# Interface edits in a nanobody against a Kribbella PemK/MazF family toxin

The nanobody covers a mixed surface on a type II toxin-antitoxin system PemK/MazF family toxin from Kribbella. Aliphatic side chains near the target's N-terminus, a strand arginine, a proline and the short helix after it make up much of the site, and acidic residues supply a charged portion. Nothing described here has been made or assayed: all structures and effects on binding are computed.

Target sequence: MSGPTEEVPAMSLLGVPVRRPAIQTAYWMPHELYDETDDRDHPVLVVSVDEVTRMAQVVTRTSNVGAGGPRAVSHPPEPQLQLDKPGWWRVFKRHHVPWVHFADEDVDVLGKIDAKTWERVLQALTGTEGPL

Starting nanobody: QVQLQESGGGLVQPGGSLRLSCAASGDISSIFAVGWYRQAPGHQRELVAVKLEGRKAKYTESVKGRFTISRDNARKMVYLQMNSLKPEDTAVYYCNAQTLPAILLGREEGNYWGQGTQVTVSS

Folding the sequences together gives this model.
Amino acid sequence: MSGPTEEVPAMSLLGVPVRRPAIQTAYWMPHELYDETDDRDHPVLVVSVDEVTRMAQVVTRTSNVGAGGPRAVSHPPEPQLQLDKPGWWRVFKRHHVPWVHFADEDVDVLGKIDAKTWERVLQALTGTEGPL
Amino acid sequence: QVQLQESGGGLVQPGGSLRLSCAASGDISSIFAVGWYRQAPGHQRELVAVKLEGRKAKYTESVKGRFTISRDNARKMVYLQMNSLKPEDTAVYYCNAQTLPAILLGREEGNYWGQGTQVTVSS
Repeated sequence: MSGPTEEVPAMSLLGVPVRRPAIQTAYWMPHELYDETDDRDHPVLVVSVDEVTRMAQVVTRTSNVGAGGPRAVSHPPEPQLQLDKPGWWRVFKRHHVPWVHFADEDVDVLGKIDAKTWERVLQALTGTEGPL
Repeated sequence: QVQLQESGGGLVQPGGSLRLSCAASGDISSIFAVGWYRQAPGHQRELVAVKLEGRKAKYTESVKGRFTISRDNARKMVYLQMNSLKPEDTAVYYCNAQTLPAILLGREEGNYWGQGTQVTVSS
């Protein structure tokens, strides 16, 4: 079963760019845009999109063995997405990211992750922080 | 509730510089973006510069490299440094501050404007 992936028009009413993120899709994003306290950038995966608030929830990917935390979801390399090393989705911590951050010039779309990994991520998110 | 008041406009010769100031009063803790807009006679108000919290400022193409927006939260000030001024920069300049919901949803609540300051660039 495919999930929704859509792109929203690039501009707000006052000319500030806004971009609807795509669910199941990985992005490269400076850490300041999802976690000001981090000291390095990570790929992020959009796990929910809220049309009412225009916020999204993301989880980060690490390629460091053992750094995935509780319930980490392994993700084999997916070179088409520039994810050349095995990694783990850190599902224990979701970050809340406004759509305006997805329009930032320093954000790159990496692409939709494979369906098998996506299903494992959804399953692992059950019972973590509140609903998606 | 935020109130904004601009100052620092005036008459300047081409090639000159001005620094616009915008004093904020009220609770600025919810402000996510600050910006400057301008309106010349017979034209629509246009974005000049915007600074989102935690990100690099963005500028309309015609002012890149000449104008700099900055924010001093401790003093509740927003500035626009304007260098190498040209006659086409002549306009009323407005300070703007927006909450995140105002940006994301286009709501007037949380979207604050000053009353404007005139900048005139003329020989």

Residues are numbered sequentially along each chain, not by an antibody scheme. In the starting model, CDR3 lies against target L14, V16, R54, P98 and V100, while CDR1 meets target V100 and H101. CDR2 reaches target V16, V100, D104 and D106, and binder framework residue Y37 hydrogen-bonds to the backbone of target L14. Each round applies one edit to the parent sequence, meaning the best design up to that point, and is judged against it.

## Round 1: L100K

L100K is predicted to be strongly deleterious. In the parent sequence, this CDR3 leucine rests against the ring of target P98, whereas the lysine variant cannot be placed reliably on the target. A proline ring offers nothing to compensate a charged amine, which may explain the loss.

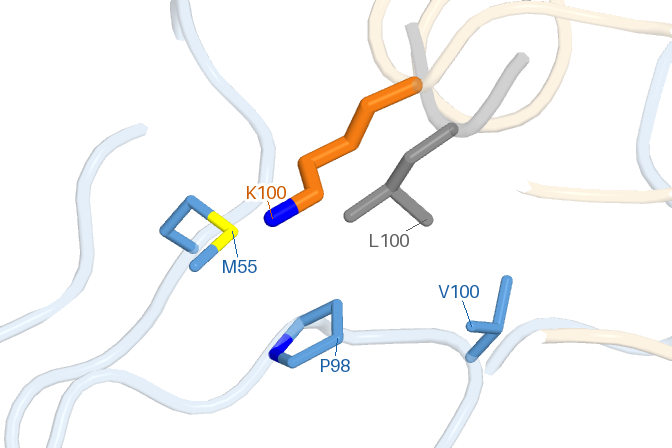
The L100K edit, with the old side chain in gray, the new one in orange and target M55, P98 and V100 in blue. Only one of the repeated predictions is pictured each time, with dashes for its possible hydrogen bonds; a bond that most other predictions lack is treated as absent in the text.

## Round 2: L104M

Predicted binding is reduced by L104M. Binder L104, in CDR3, contacts target R54, P98 and V100 and forms a backbone hydrogen bond with the arginine. The variant's pose is uncertain. Methionine is also nonpolar, so the result suggests that the branched shape of leucine matters as well as its hydrophobicity.

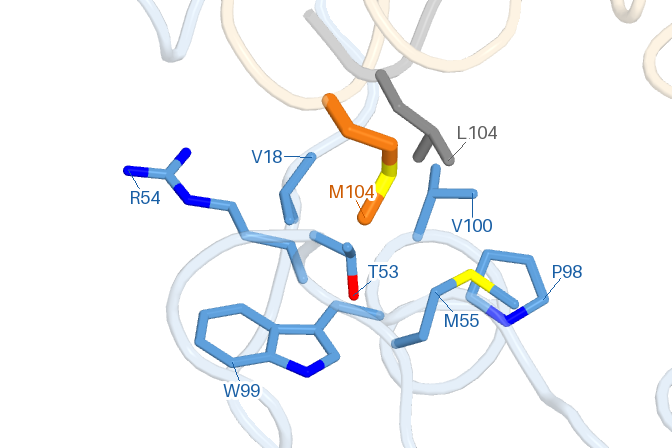
L104M shown with target residues including R54, P98, W99 and V100.

## Round 3: L100Y

With L100Y, predicted binding is greatly reduced. The original leucine lies against target P98, and no dependable complex emerges with tyrosine. Aromatic rings often stack well on proline, but here the larger, stiffer side chain may not fit the available space.

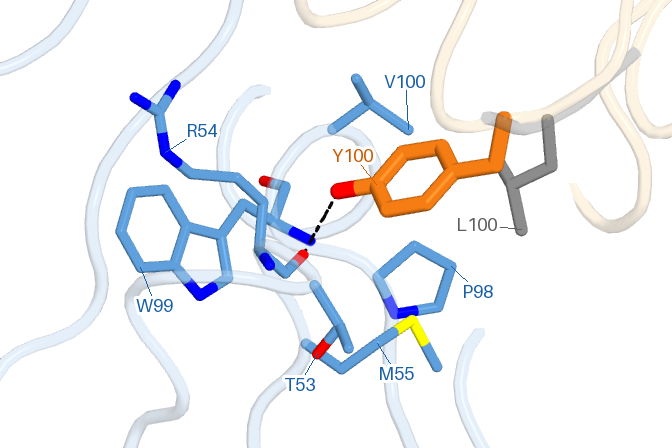
L100Y beside target residues including R54, M55, P98 and V100.

## Round 4: K58H

The CDR2 edit K58H is predicted to be deleterious. Binder K58 only grazes target P17 and E105, and the histidine variant has no well-defined binding mode. Histidine is shorter and mostly uncharged at neutral pH, so a lost attraction to target E105 is plausible, although such slight contacts cannot settle the cause.

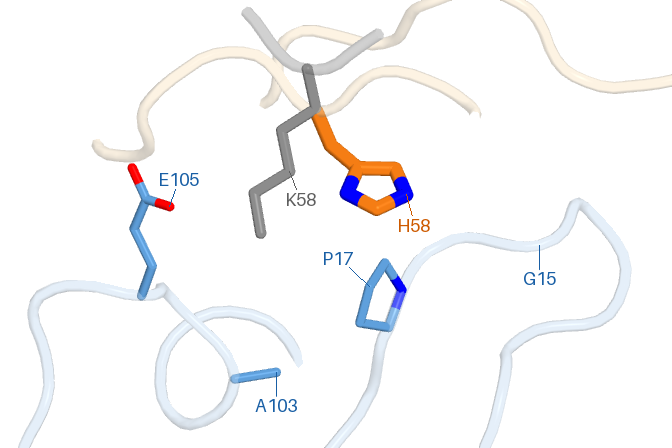
K58H with target G15, P17, A103 and E105.

## Round 5: L104V

L104V sharply reduces predicted binding. Leucine at this position spans target R54, P98 and V100; with valine, the placement of the nanobody becomes unreliable. Valine is one carbon shorter and branches next to the backbone, so it probably cannot cover the same surface.

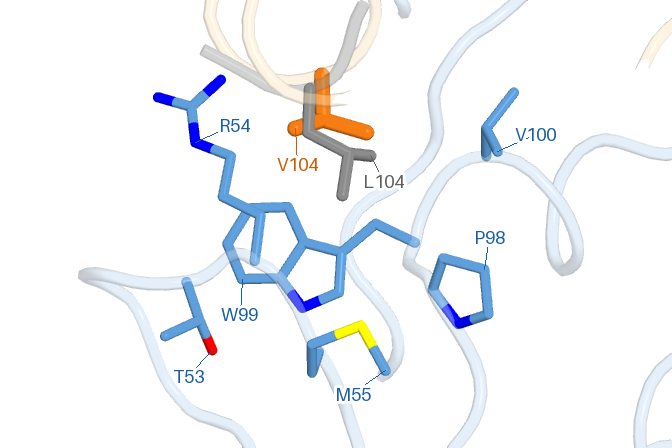
L104V and the surrounding target residues, among them R54, P98 and V100.

## Round 6: I103T

I103T is predicted to be highly deleterious. The CDR3 isoleucine makes a nonpolar contact with target V16, while the variant yields no trustworthy pose. Threonine keeps the branching but is smaller and carries a hydroxyl, likely a poor match for a valine side chain.

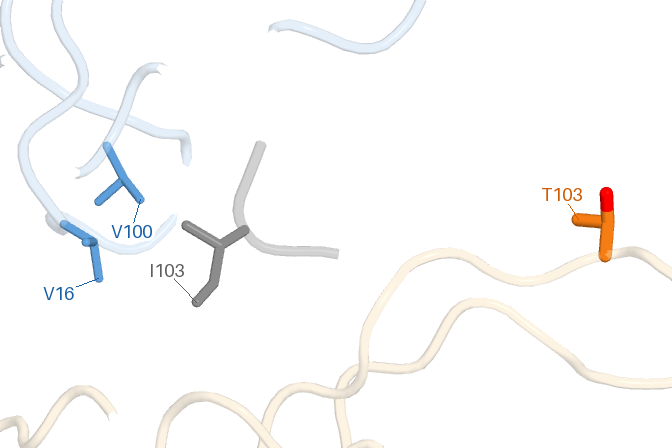
I103T, with the variant superposed on the parent pose, beside target V16 and V100.

## Round 7: L104E

Predicted binding is much reduced with L104E. The leucine's contacts with target R54, P98 and V100 give way to an unresolved binding mode. Although a glutamate could in principle pair with the arginine, the cost of placing a charge against proline and valine probably dominates.

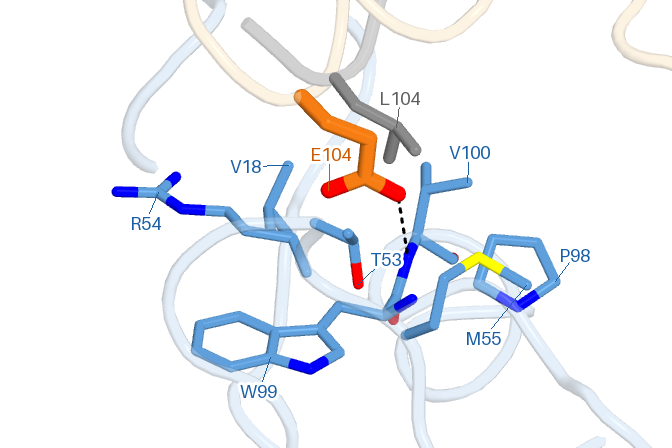
L104E among target residues including V18, R54, P98 and V100.

## Round 8: R55K

R55K, in CDR2, is predicted to be strongly deleterious. Binder R55 lies against target D104 and forms salt bridges with target D104 and D106. The lysine variant keeps the charge but is not positioned with any certainty. The broad guanidinium group of arginine may engage the two carboxylates in a way that a single amine cannot.

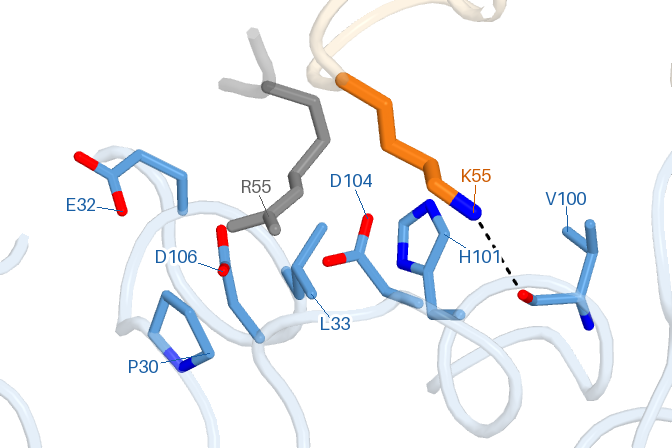
R55K with target residues including L33, H101, D104 and D106.

## Round 9: L104D

L104D causes a large reduction in predicted binding. No credible pose replaces the one in which leucine meets target R54, P98 and V100. Aspartate is both short and charged, so it may combine the drawbacks of valine and glutamate. The starting design is still the parent sequence.

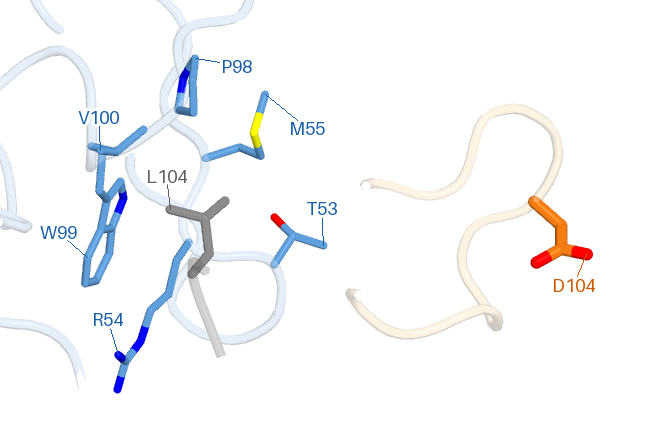
L104D, with the variant overlaid on the parent pose, near target R54, P98, W99 and V100.

## Round 10: Q98M

Q98M is predicted to be beneficial and is carried forward. The CDR3 glutamine contacts target L14, whereas methionine lies against both target L13 and L14. Exchanging a polar amide for a flexible, nonpolar side chain plausibly suits this leucine pair. Elsewhere, target V100 gains a contact with binder I103 and loses one with binder F32.

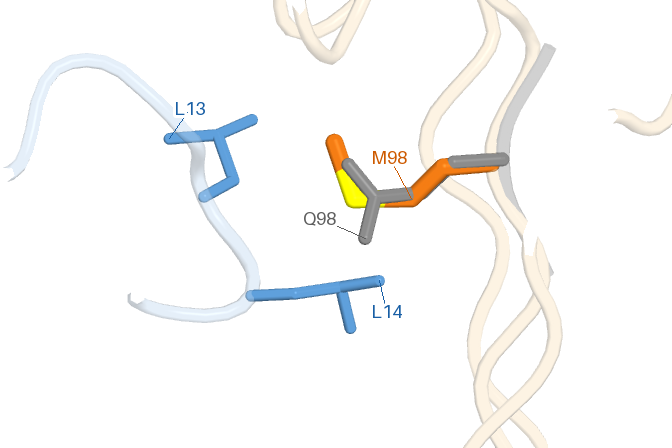
Q98M next to target L13 and L14.

## Round 11: G54K

Predicted binding is improved by G54K, which joins Q98M in the parent sequence. The CDR2 glycine makes only marginal contact with target E32 and L33. Lysine extends along target E32 and forms a salt bridge with target E36. The added positive charge appears to complement this acidic patch, and may also offset binder E53, which sits near target E36 in the starting model.

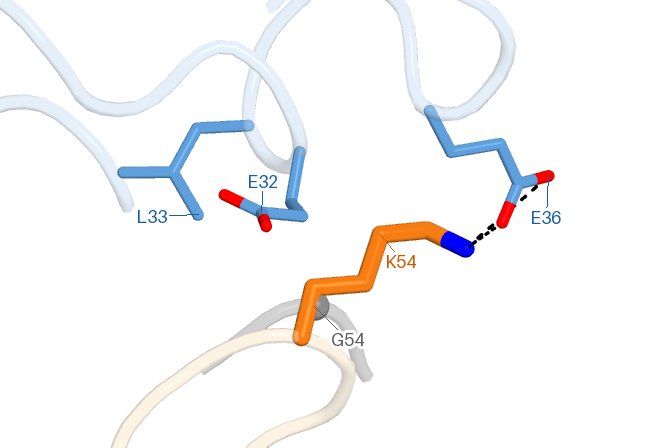
G54K with target E32, L33 and E36.

## Round 12: N111I

The CDR3 edit N111I is predicted to be beneficial, making Q98M/G54K/N111I the parent sequence. Asparagine scarcely reaches target L13, while isoleucine sits against both target L13 and L14. As in round 10, an amide gives way to a hydrophobic side chain, and the gain likely comes from covering these leucines more fully.

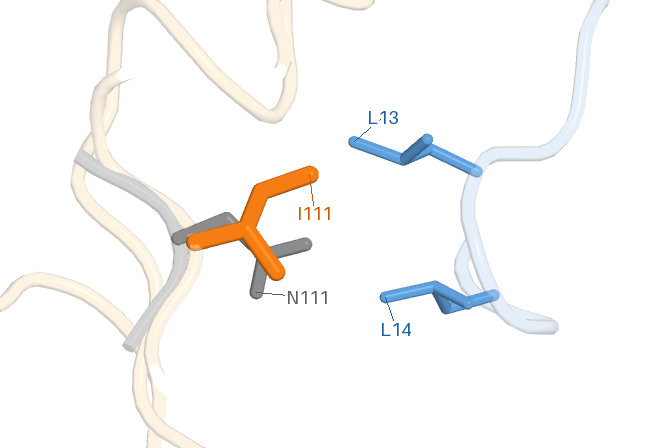
N111I alongside target L13 and L14.

## Round 13: A102M

A102M greatly reduces predicted binding and is not retained. The CDR3 alanine only brushes target L13, and the methionine variant lacks a reliable pose. The contacts do not explain so large an effect; one possibility is that the loop needs a small residue here to hold its shape.

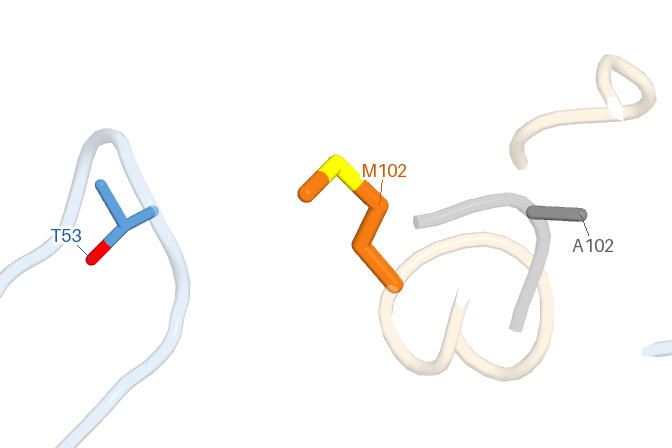
A102M, with the variant laid over the parent pose, shown with target T53.

## Round 14: I103V

I103V is predicted to be deleterious. In the current parent sequence, binder I103 contacts target V100. Valine keeps that contact and adds target L14, but the nanobody shifts. Binder Y37 and W113 now meet target L13, with Y37 hydrogen-bonding to its backbone, while binder M98 loses target L13 and binder I111 and W113 lose target L14. The rearrangement apparently costs more than it returns.

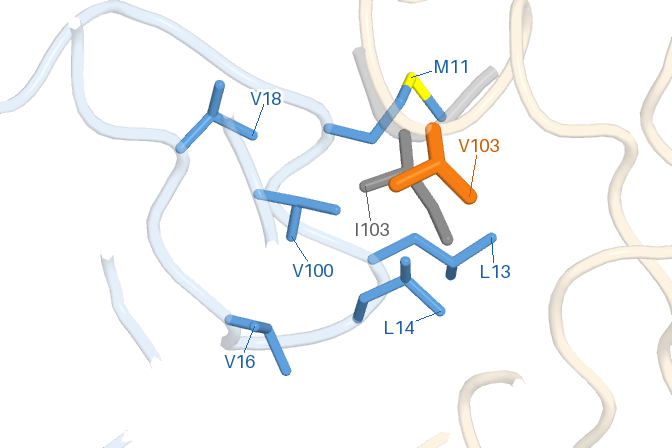
I103V with target residues including L13, L14, V16 and V100.

## Round 15: L104A

For L104A, predicted binding is severely reduced. The leucine now touches target W99 as well as R54, P98 and V100, and the alanine variant cannot be placed with confidence. Alanine could still form the backbone hydrogen bond to target R54, so the missing side-chain bulk is the likelier cause.

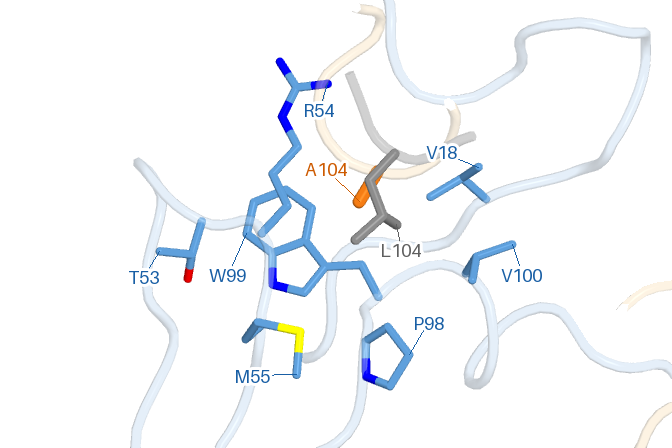
L104A shown against target residues including R54, P98, W99 and V100.

## Round 16: I103M

I103M is predicted to be strongly deleterious. Isoleucine contacts target V100, whereas methionine meets target V16 instead. Binder L104 also loses target W99, and binder I111 separates from target L13 and L14. The longer, unbranched side chain seems to disturb the seating of other CDR3 residues.

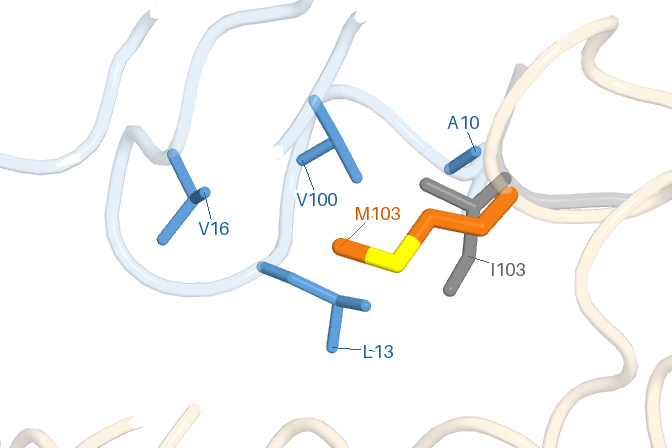
I103M, with the parent binder superposed on the new pose, near target A10, L13, V16 and V100.

## Round 17: N96R

Predicted binding is reduced substantially by N96R. The asparagine, at the base of CDR3, makes only glancing contact with target L14. Arginine hydrogen-bonds to that residue's backbone, and binder I103 gains target V16. However, binder Y37 loses its packing against target L14, and binder M98 and I111 both lose target L13. A bulky, charged group may disrupt more nonpolar contact here than a hydrogen bond can repay.

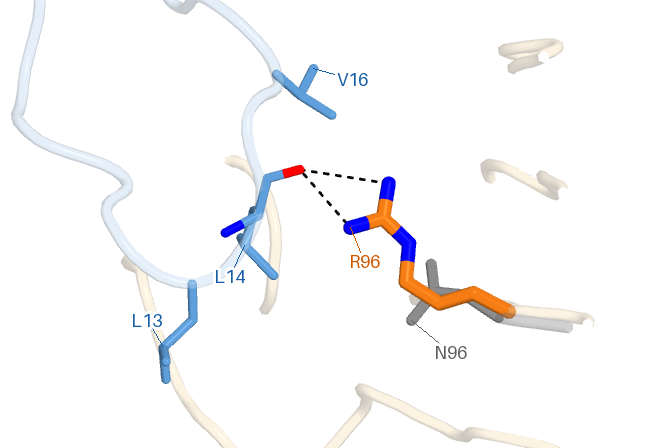
N96R with target L13, L14 and V16.

## Round 18: I103L

I103L is predicted to be highly deleterious. Leucine retains the isoleucine's contact with target V100 and adds target V16, but binder M98 loses target L13 and binder L104 loses target W99. Because the two side chains are isomers, the result points to the position of the branch, perhaps through its effect on loop shape.

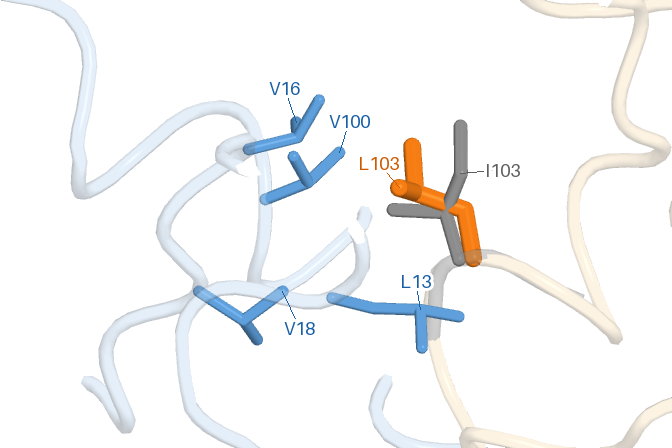
I103L beside target L13, V16, V18 and V100.

## The resulting design

The best design is Q98M/G54K/N111I, from round 12. Its predicted binding is greatly improved over the start, and its interface is modelled with confidence.

Final nanobody: QVQLQESGGGLVQPGGSLRLSCAASGDISSIFAVGWYRQAPGHQRELVAVKLEKRKAKYTESVKGRFTISRDNARKMVYLQMNSLKPEDTAVYYCNAMTLPAILLGREEGIYWGQGTQVTVSS

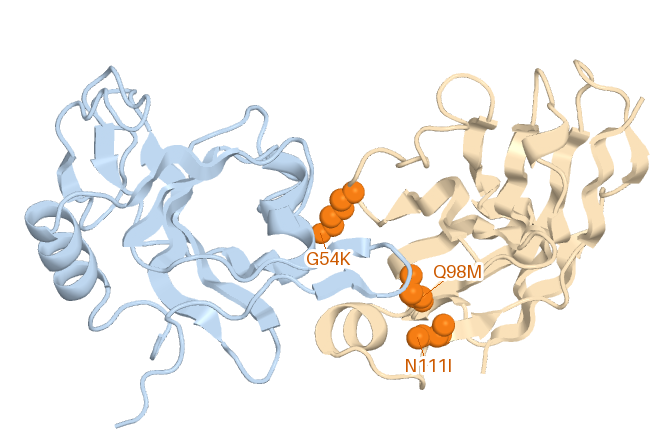
The whole final complex, with the target in pale blue, the binder in pale orange and the Q98M/G54K/N111I side chains as orange spheres.

## What the predictions favor

The predictions favor closely fitted aliphatic side chains over target R54, P98, W99 and V100. Binder L104 spans this patch, supported by binder L100, I103 and L105. Leucine is preferred to every alternative tried at binder positions 100 and 104, and isoleucine to every alternative at 103.

At target L13 and L14, the models prefer nonpolar side chains to amides, as shown by binder M98 and I111. Binder framework residues Y37 and W113 also cover target L14, while binder F32 meets target V100 and H101, and binder L52 meets target V16. These supporting positions, like binder L105, are not probed by any edit.

The acidic part of the site favors a positively charged CDR2. In the final model, binder R55 forms a salt bridge with target D104, hydrogen-bonds to the backbone of target V100 and contacts target L33 and H101. Binder K56 pairs with target D106, and binder K58 with target E105. Binder K54 lies against target E36, although the salt bridge seen in round 11 is absent from this model.

The predictions argue against charged residues at binder positions 96, 100 and 104, methionine at 102, histidine at 58 and lysine in place of arginine at 55. They also disfavor even conservative changes of shape at binder positions 103 and 104. A new contact at the edited residue is not enough when it comes with weaker coverage of target L13 and L14 by binder M98 and I111.